User: The target is Pol polyprotein from Protostomia, possibly just one domain of it.

Target sequence: MTPLPEHVWEEISVDFAGPFPTGEYLLIMMDDYSRFPEVEILYSTSVKAVIPKFNQIFARFGTPIVLKSDNGTPFKGTEFAAFAKKLRFHHRKITPHWPEANGEAERFVRTVNKFIHACEPENLSWKEELSNFLRQFRSTPHASTRVSPHEALTGRKMKTSLPEIHIETDSSSSTCY

Starting minibinder: NLEEMIRELRRLLEEVYEAYRVFREAMEAEDINYKVIAEAEERWQDLFFRYFMLSKRVERALQ

Structure prediction before any mutation:
């Protein structure tokens, strides 16, 4: 099926969550190798709102080789195509297919939606908790890389506000926390 | 009791890790079974959110 990327921040998947009842969208960008999610709050999915967020993220992490998205607004438009040409990344528009539909970004959208709904009965503000949620997700190791998304991206373990929970190992390739 | 909560948090994180492994292995299986994948994803998400919510209670108790 789809081969895994060889290096971090080479193949990025992007999608939107929302709109939520209060009018927000989330721009969700996922590194397919490390599974590191980047999330930006938006109030519009127009190309004018979206491109500055891409610029900020790419300035921080570098421009990827490939950006994968659906064929919806703003990704189908000529302005986004010009942006891709200017920054010299390859924009791949994909159609969803199960289970690889929209890759890792779509899966993360479902996870974020469940997070936001779980905040409601606990009387938690999801906007206030979003950073905490991202920290916990980014610090959770996943099986294919044997390290957390944060460690795969940065080479360092993420410190959280919780006591460190160890999985006993004598090999750095088998666990991360 | 904070000690009990931390012990449960550790146990739950181990369950989250294992559930994620099962989910990823189901998606990468040579003979793909979409029902198995969906069930594994749901299991992992349930555990992760239980872990997240318990972690919030532990953080509150540490303050």
């Amino acid at each position: 099926m789809t081969p895994l990327p060889e290096h971090v921040w080479e193949e990025i998947s992007v999608d939107f969550a929302g709109p939520f009842p209060t009018g927000e969208y989330l721009l969700i960008m996922m590194d397919d190798y490390s599974r590191f999610p980047e999330v930006e709050i938006l109030y519009s999915t127009s190309v004018k709102a979206v491109i500055p967020k891409f610029n900020q993220i790419f300035a921080r992490f570098g421009t990827p080789i490939v950006l994968k998205s659906d064929n919806g607004t703003p990704f189908k438009g000529t302005e986004f195509a010009a942006f891709a040409k200017k920054l010299r990344f390859h924009h791949r528009k994909i159609t969803p297919h199960w289970p690889e539909a929209n890759g890792e970004a779509e899966r993360f959208v479902r996870t974020v939606n469940k997070f936001i709904h779980a905040c409601e009965p606990e009387n938690l503000s999801w906007k206030e908790e979003l950073s905490n949620f991202l920290r916990q997700f980014r610090s959770t190791p996943h099986a294919s890389t044997r390290v957390s998304p944060h460690e795969a991206l940065t080479g360092r373990k993420m410190k959280t506000s919780l006591p460190e929970i160890h999985i006993e190992t004598d090999s750095s390739s088998s666990t991360c926390y | 009791n904070l000690e009990e909560m931390i012990r449960e948090l550790r146990r739950l994180l181990e369950e989250v890790y294992e559930a994620y492994r099962v989910f990823r292995e189901a998606m990468e299986a040579e003979d793909i079974n979409y029902k198995v994948i969906a069930e594994a994803e749901e299991r992992w998400q349930d555990l992760f959110f239980r872990y997240f919510m318990l972690s919030k209670r532990v953080e509150r108790a540490l303050q």

All structures and binding effects discussed here are inferred by computation, not observed.

What happens on changing valine 16 to glutamine, in the binder's first helix?

Model: The mutant ranks about the same. Neither version is placed reliably on the target, so there are no contacts to compare. The starting design remains the template.

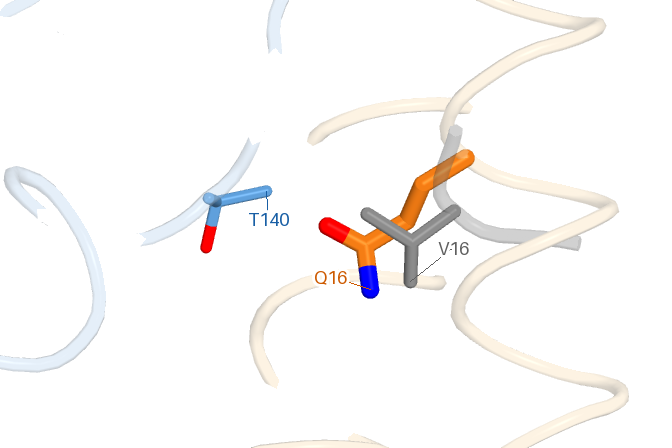
Valine 16 to glutamine near target Thr140, with the old side chain gray, the new one orange and target residues blue. Dashes in these pictures mark polar contacts in a single prediction; a bond that most other predictions lack is treated as absent in the text.

User: What about lysine 56 to glutamine with glutamate 59 to lysine, in the second helix?

Model: Together they are expected to hurt. One charge is removed and another reversed, but with both poses uncertain, no contact explains the decline.

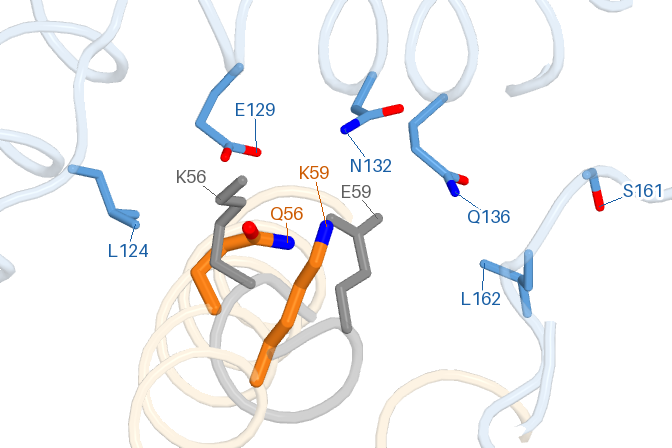
Lysine 56 to glutamine and glutamate 59 to lysine, with target Glu129, Gln136 and Ser161.

User: And arginine 21 to glutamate, in the first helix?

Model: It ranks worse. This reverses a charge too, and again the placement is too doubtful to suggest a cause.

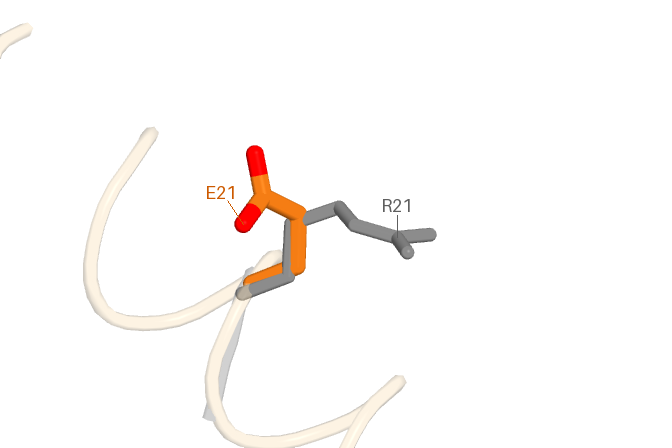
Arginine 21 to glutamate, with the old binder overlaid on the new pose and no target residue close enough to draw.

User: How does glutamate 59 to glutamine fare?

Model: Its rank is essentially unchanged. Neutralizing this side chain leaves the pose unresolved.

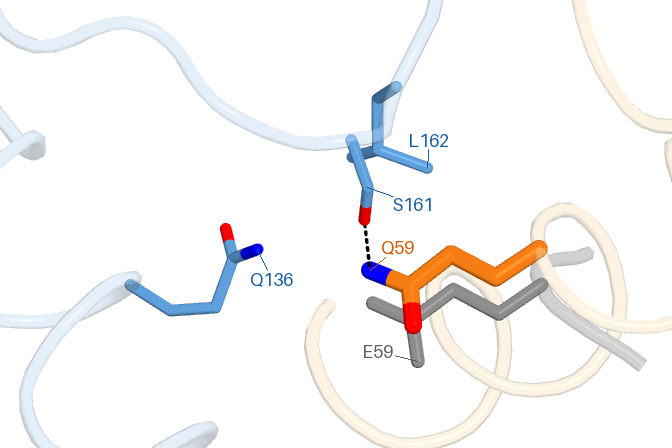
Glutamate 59 to glutamine, with target Gln136, Ser161 and Leu162.

User: What about isoleucine 37 to valine, in the second helix?

Model: It is expected to make little difference. The side chain is one carbon shorter, and the binder still has no dependable position.

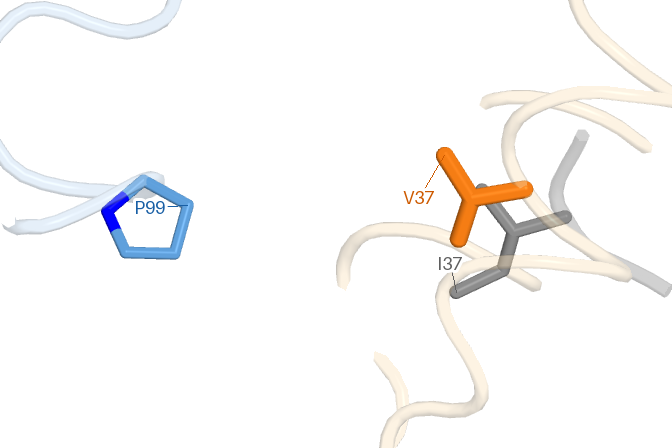
Isoleucine 37 to valine, with target Pro99.

User: And tyrosine 17 to phenylalanine with phenylalanine 52 to proline, one in each helix?

Model: This mutant is predicted to bind worse. Proline tends to disrupt helices, which could be the reason, but the pose stays uncertain and the loss of tyrosine's hydroxyl may also matter.

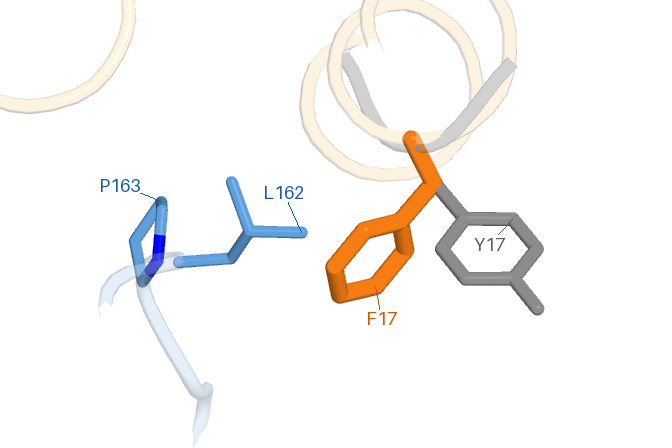
Tyrosine 17 to phenylalanine, with target Leu162 and Pro163 and the old binder overlaid on the new pose.

User: What about glutamate 14 to arginine in the first helix, plus isoleucine 32 to leucine in the loop?

Model: The pair ranks far better and becomes the template. The binder now has a credible pose, with its Leu32 against the target's Pro99, a suitable nonpolar partner, while its Arg14 makes no consistent contact. So little contact hardly explains the gain, and neither change can be credited alone.

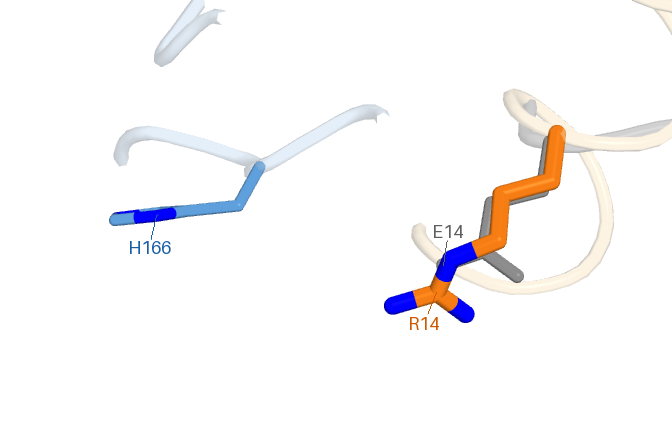
Glutamate 14 to arginine, with target His166.

User: And phenylalanine 23 to leucine in the first helix, with glutamine 45 to arginine in the second?

Model: That combination is predicted to bind far worse. In the template, binder Phe23 rests on target Arg107, while binder Gln45 hydrogen-bonds to target Thr111 and lies against Lys114. The mutant sits differently: its Leu23 only grazes target Arg35, and its Arg45 reaches the target's Glu104 backbone, Arg107, Phe108 and Phe137. The first helix loses its hold on target His142, Ile165 and Ile167. The template stays.

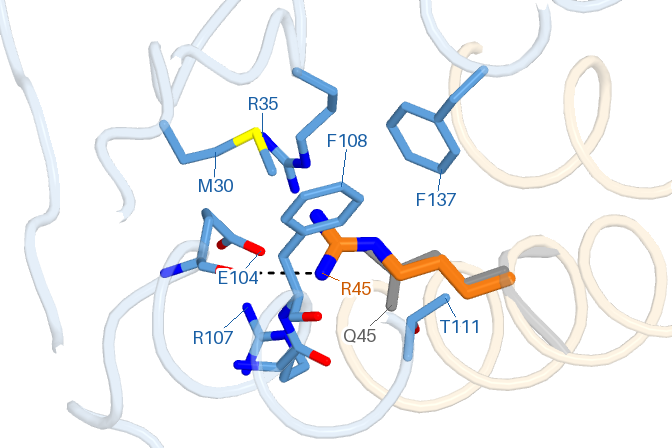
Glutamine 45 to arginine, with target Glu104, Arg107, Thr111 and Phe137 and the old binder overlaid on the new pose.

User: What does phenylalanine 23 to leucine do alone?

Model: It ranks better and is the new template. Leucine keeps the contact with target Arg107. Binder Tyr20 gains a hydrogen bond to target Glu104, and binder Tyr17 gains one to the target's Thr169 backbone. Binder Arg24 gives up a salt bridge with Glu104 but escapes the like charges of target Arg35 and Arg107.

The smaller side chain may let this helix settle more comfortably. The result also points to Arg45 as the previous mutant's problem, perhaps because it is too long and too positive for that spot.

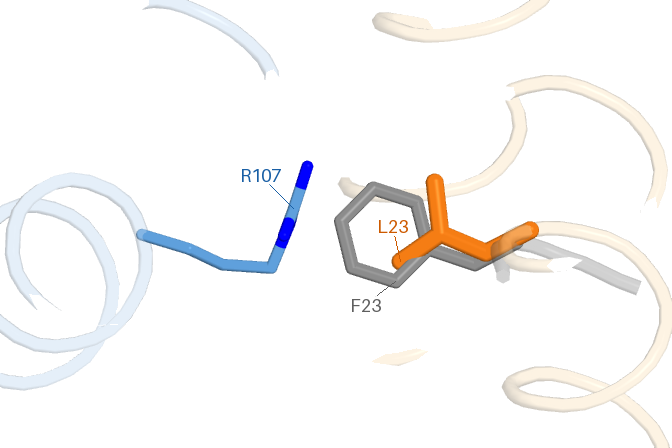
Phenylalanine 23 to leucine, with target Arg107.

User: What about tyrosine 34 to methionine, at the start of the second helix?

Model: The mutant ranks level with the template and is not kept. Tyrosine leans on target Trp98; methionine does likewise and also touches Pro99, with no apparent benefit.

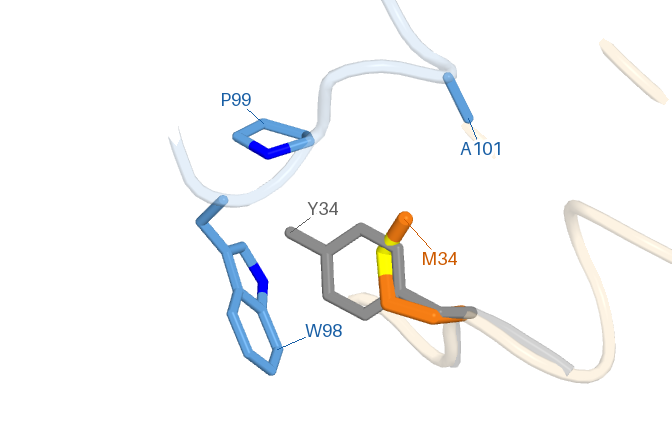
Tyrosine 34 to methionine, with target Trp98 and Pro99.

User: And tyrosine 34 to lysine?

Model: It is predicted to bind about as well. Lysine also lies against target Trp98, so a long carbon chain seems able to replace the ring. Tyr34 stays.

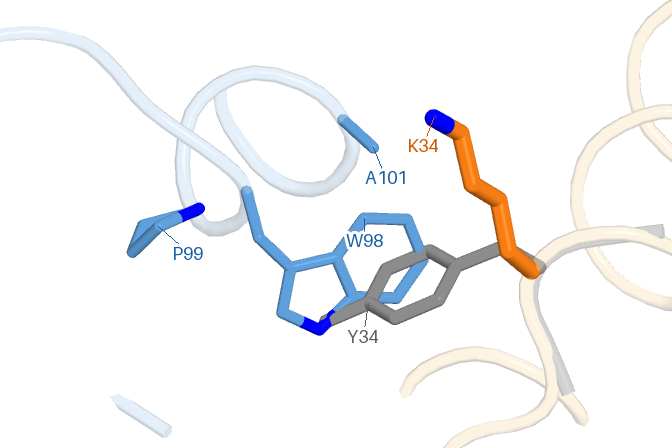
Tyrosine 34 to lysine, with target Trp98 and Pro99.

User: How about phenylalanine 49 to leucine, midway along the second helix?

Model: This is expected to help, and it joins the template. Phenylalanine touches target Thr111, Lys114, Phe115 and Phe133; leucine keeps only Lys114 and Phe115. However, binder Met53 now meets target Ala118, and binder Lys56 meets target Glu129. A less bulky hydrophobic residue may let the rest of the helix come closer.

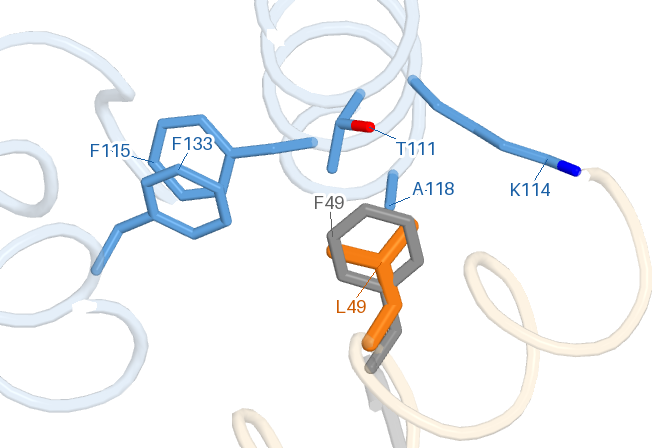
Phenylalanine 49 to leucine, with target Thr111, Lys114, Phe115 and Phe133.

User: What about glutamate 42 to glutamine, in the same helix?

Model: The rank hardly moves. Both side chains only brush target Lys114, so the charge seems to matter little. Binder Tyr34 loses touch with target Trp98 at no evident cost, and the template stands.

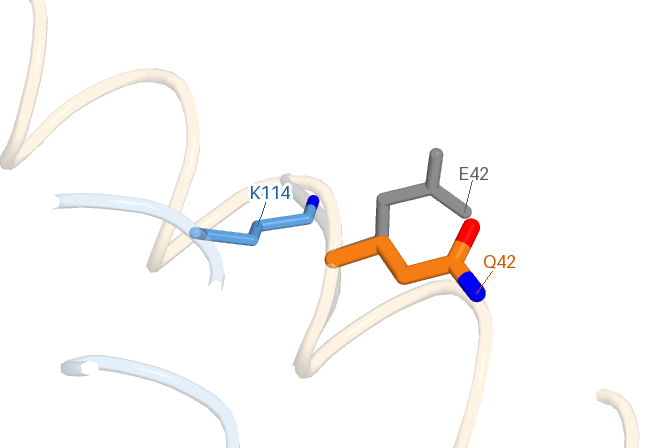
Glutamate 42 to glutamine, with target Lys114.

User: And glutamine 45 to alanine?

Model: It ranks far worse. Alanine cannot hydrogen-bond to target Thr111 and scarcely reaches it or Lys114. The first helix also loses contacts with target His142, Leu162 and Pro163, despite a new salt bridge from binder Arg57 to target Glu122. Taken with the arginine mutant, this suggests that glutamine's reach and neutral amide help anchor the binder.

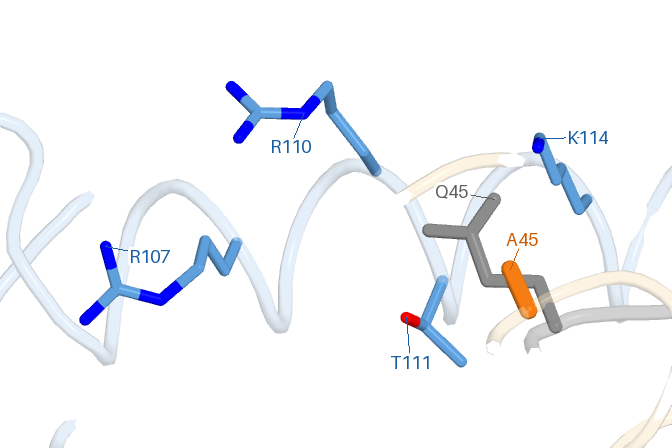
Glutamine 45 to alanine, with target Thr111 and Lys114.

User: What about arginine 24 to methionine with alanine 38 to glycine, one in each helix?

Model: The two are expected to have little net effect and are not kept. Methionine still touches target Ser144, losing arginine's hydrogen bond to the target's Ala143 backbone but also its repulsion from target Arg146; these may cancel. Binder position 38 has no lasting contact either way.

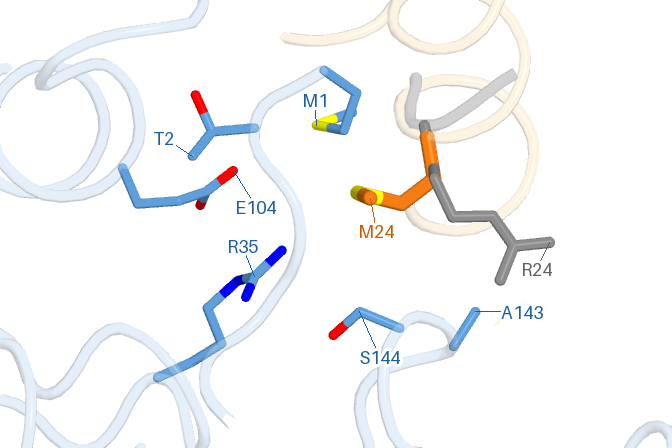
Arginine 24 to methionine, with target Ala143 and Ser144.

User: How does leucine 49 to aspartate fare?

Model: It is predicted to bind far worse. Leucine's contacts with target Lys114 and Phe115 give way to a model with no trustworthy pose. Burying a charge beside Phe115 is probably too costly, even with a lysine nearby.

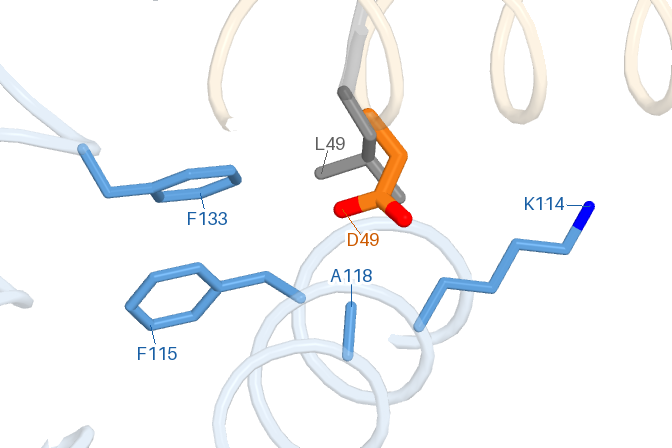
Leucine 49 to aspartate, with target Lys114 and Phe115.

User: And leucine 13 to isoleucine in the first helix, with phenylalanine 48 to glutamate in the second?

Model: These are expected to hurt badly. Binder Leu13 lies against target Ile165 and Ile167, whereas isoleucine holds no stable contact. Binder Phe48 nestles among target Phe133, Gln136, Phe137 and Thr140; with glutamate, only a backbone hydrogen bond to Gln136 appears. The binder moves, and its N-terminal end loses contacts with target Leu162, Pro163 and Ile165. A charge in that aromatic patch is a plausible cause, but the two effects cannot be separated.

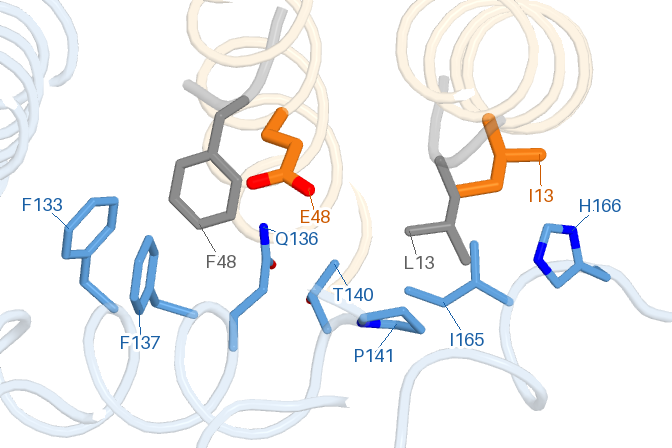
Phenylalanine 48 to glutamate and leucine 13 to isoleucine, with target Phe133, Gln136, Phe137 and Ile165.

User: What about methionine 53 to leucine, in the second helix?

Model: It ranks about even, so Met53 stays. Methionine touches target Ala118, Glu122 and Leu124, while leucine keeps only Glu122, suggesting that the other two contacts are dispensable.

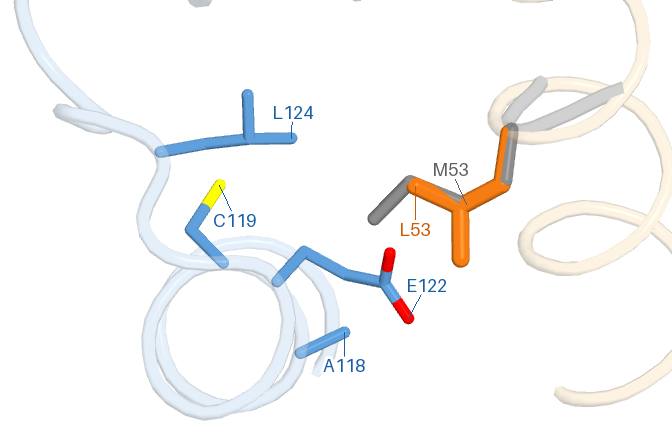
Methionine 53 to leucine, with target Ala118, Glu122 and Leu124.

User: Which design comes out best, and what does this target want?

Model: The best carries Arg14, Leu23, Leu32 and Leu49. It ranks far better than the starting design and has a confidently predicted interface.

Final sequence: NLEEMIRELRRLLREVYEAYRVLREAMEAEDLNYKVIAEAEERWQDLFLRYFMLSKRVERALQ

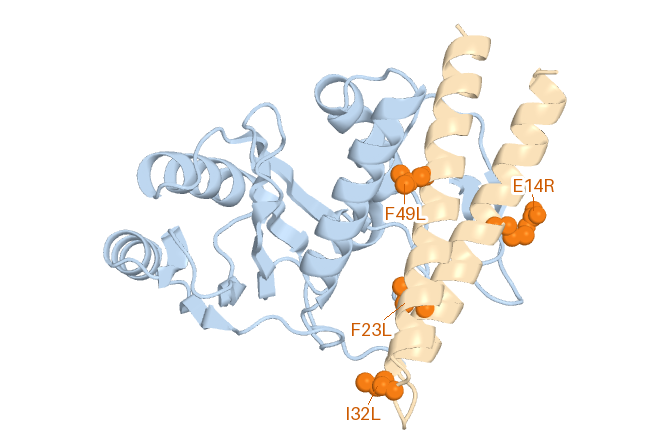
The final complex, with the target pale blue, the binder pale orange and side chains that differ from the start as orange spheres.

The predictions favor a hydrophobic second helix with a polar anchor. Binder Gln45 hydrogen-bonds to target Thr111, and binder Phe48, Leu49 and Phe52 cover the patch around target Phe115, Phe133 and Phe137. Around them, binder Glu41 forms salt bridges with target Arg107 and Arg110, binder Asp46 with target Lys114, and binder Lys56 with target Glu129, though none of these pairs is tested alone.

In the first helix, binder Ile6, Leu9 and Leu13 offer aliphatic side chains to the target's stretch from Leu162 to Ile167, and binder Arg14 now touches Ile167 too. The binder's Tyr17 and Tyr20 rings lie against target His142 and Ala143. Leucine is favored over phenylalanine at binder positions 23 and 49, and Arg14 and Leu32 are favored as a pair. Binder positions 34, 42 and 53 tolerate the changes tried.

The predictions argue against alanine or arginine at binder position 45 and aspartate at 49. Glutamate at 48 and proline at 52 also look risky, although each appears only alongside another change.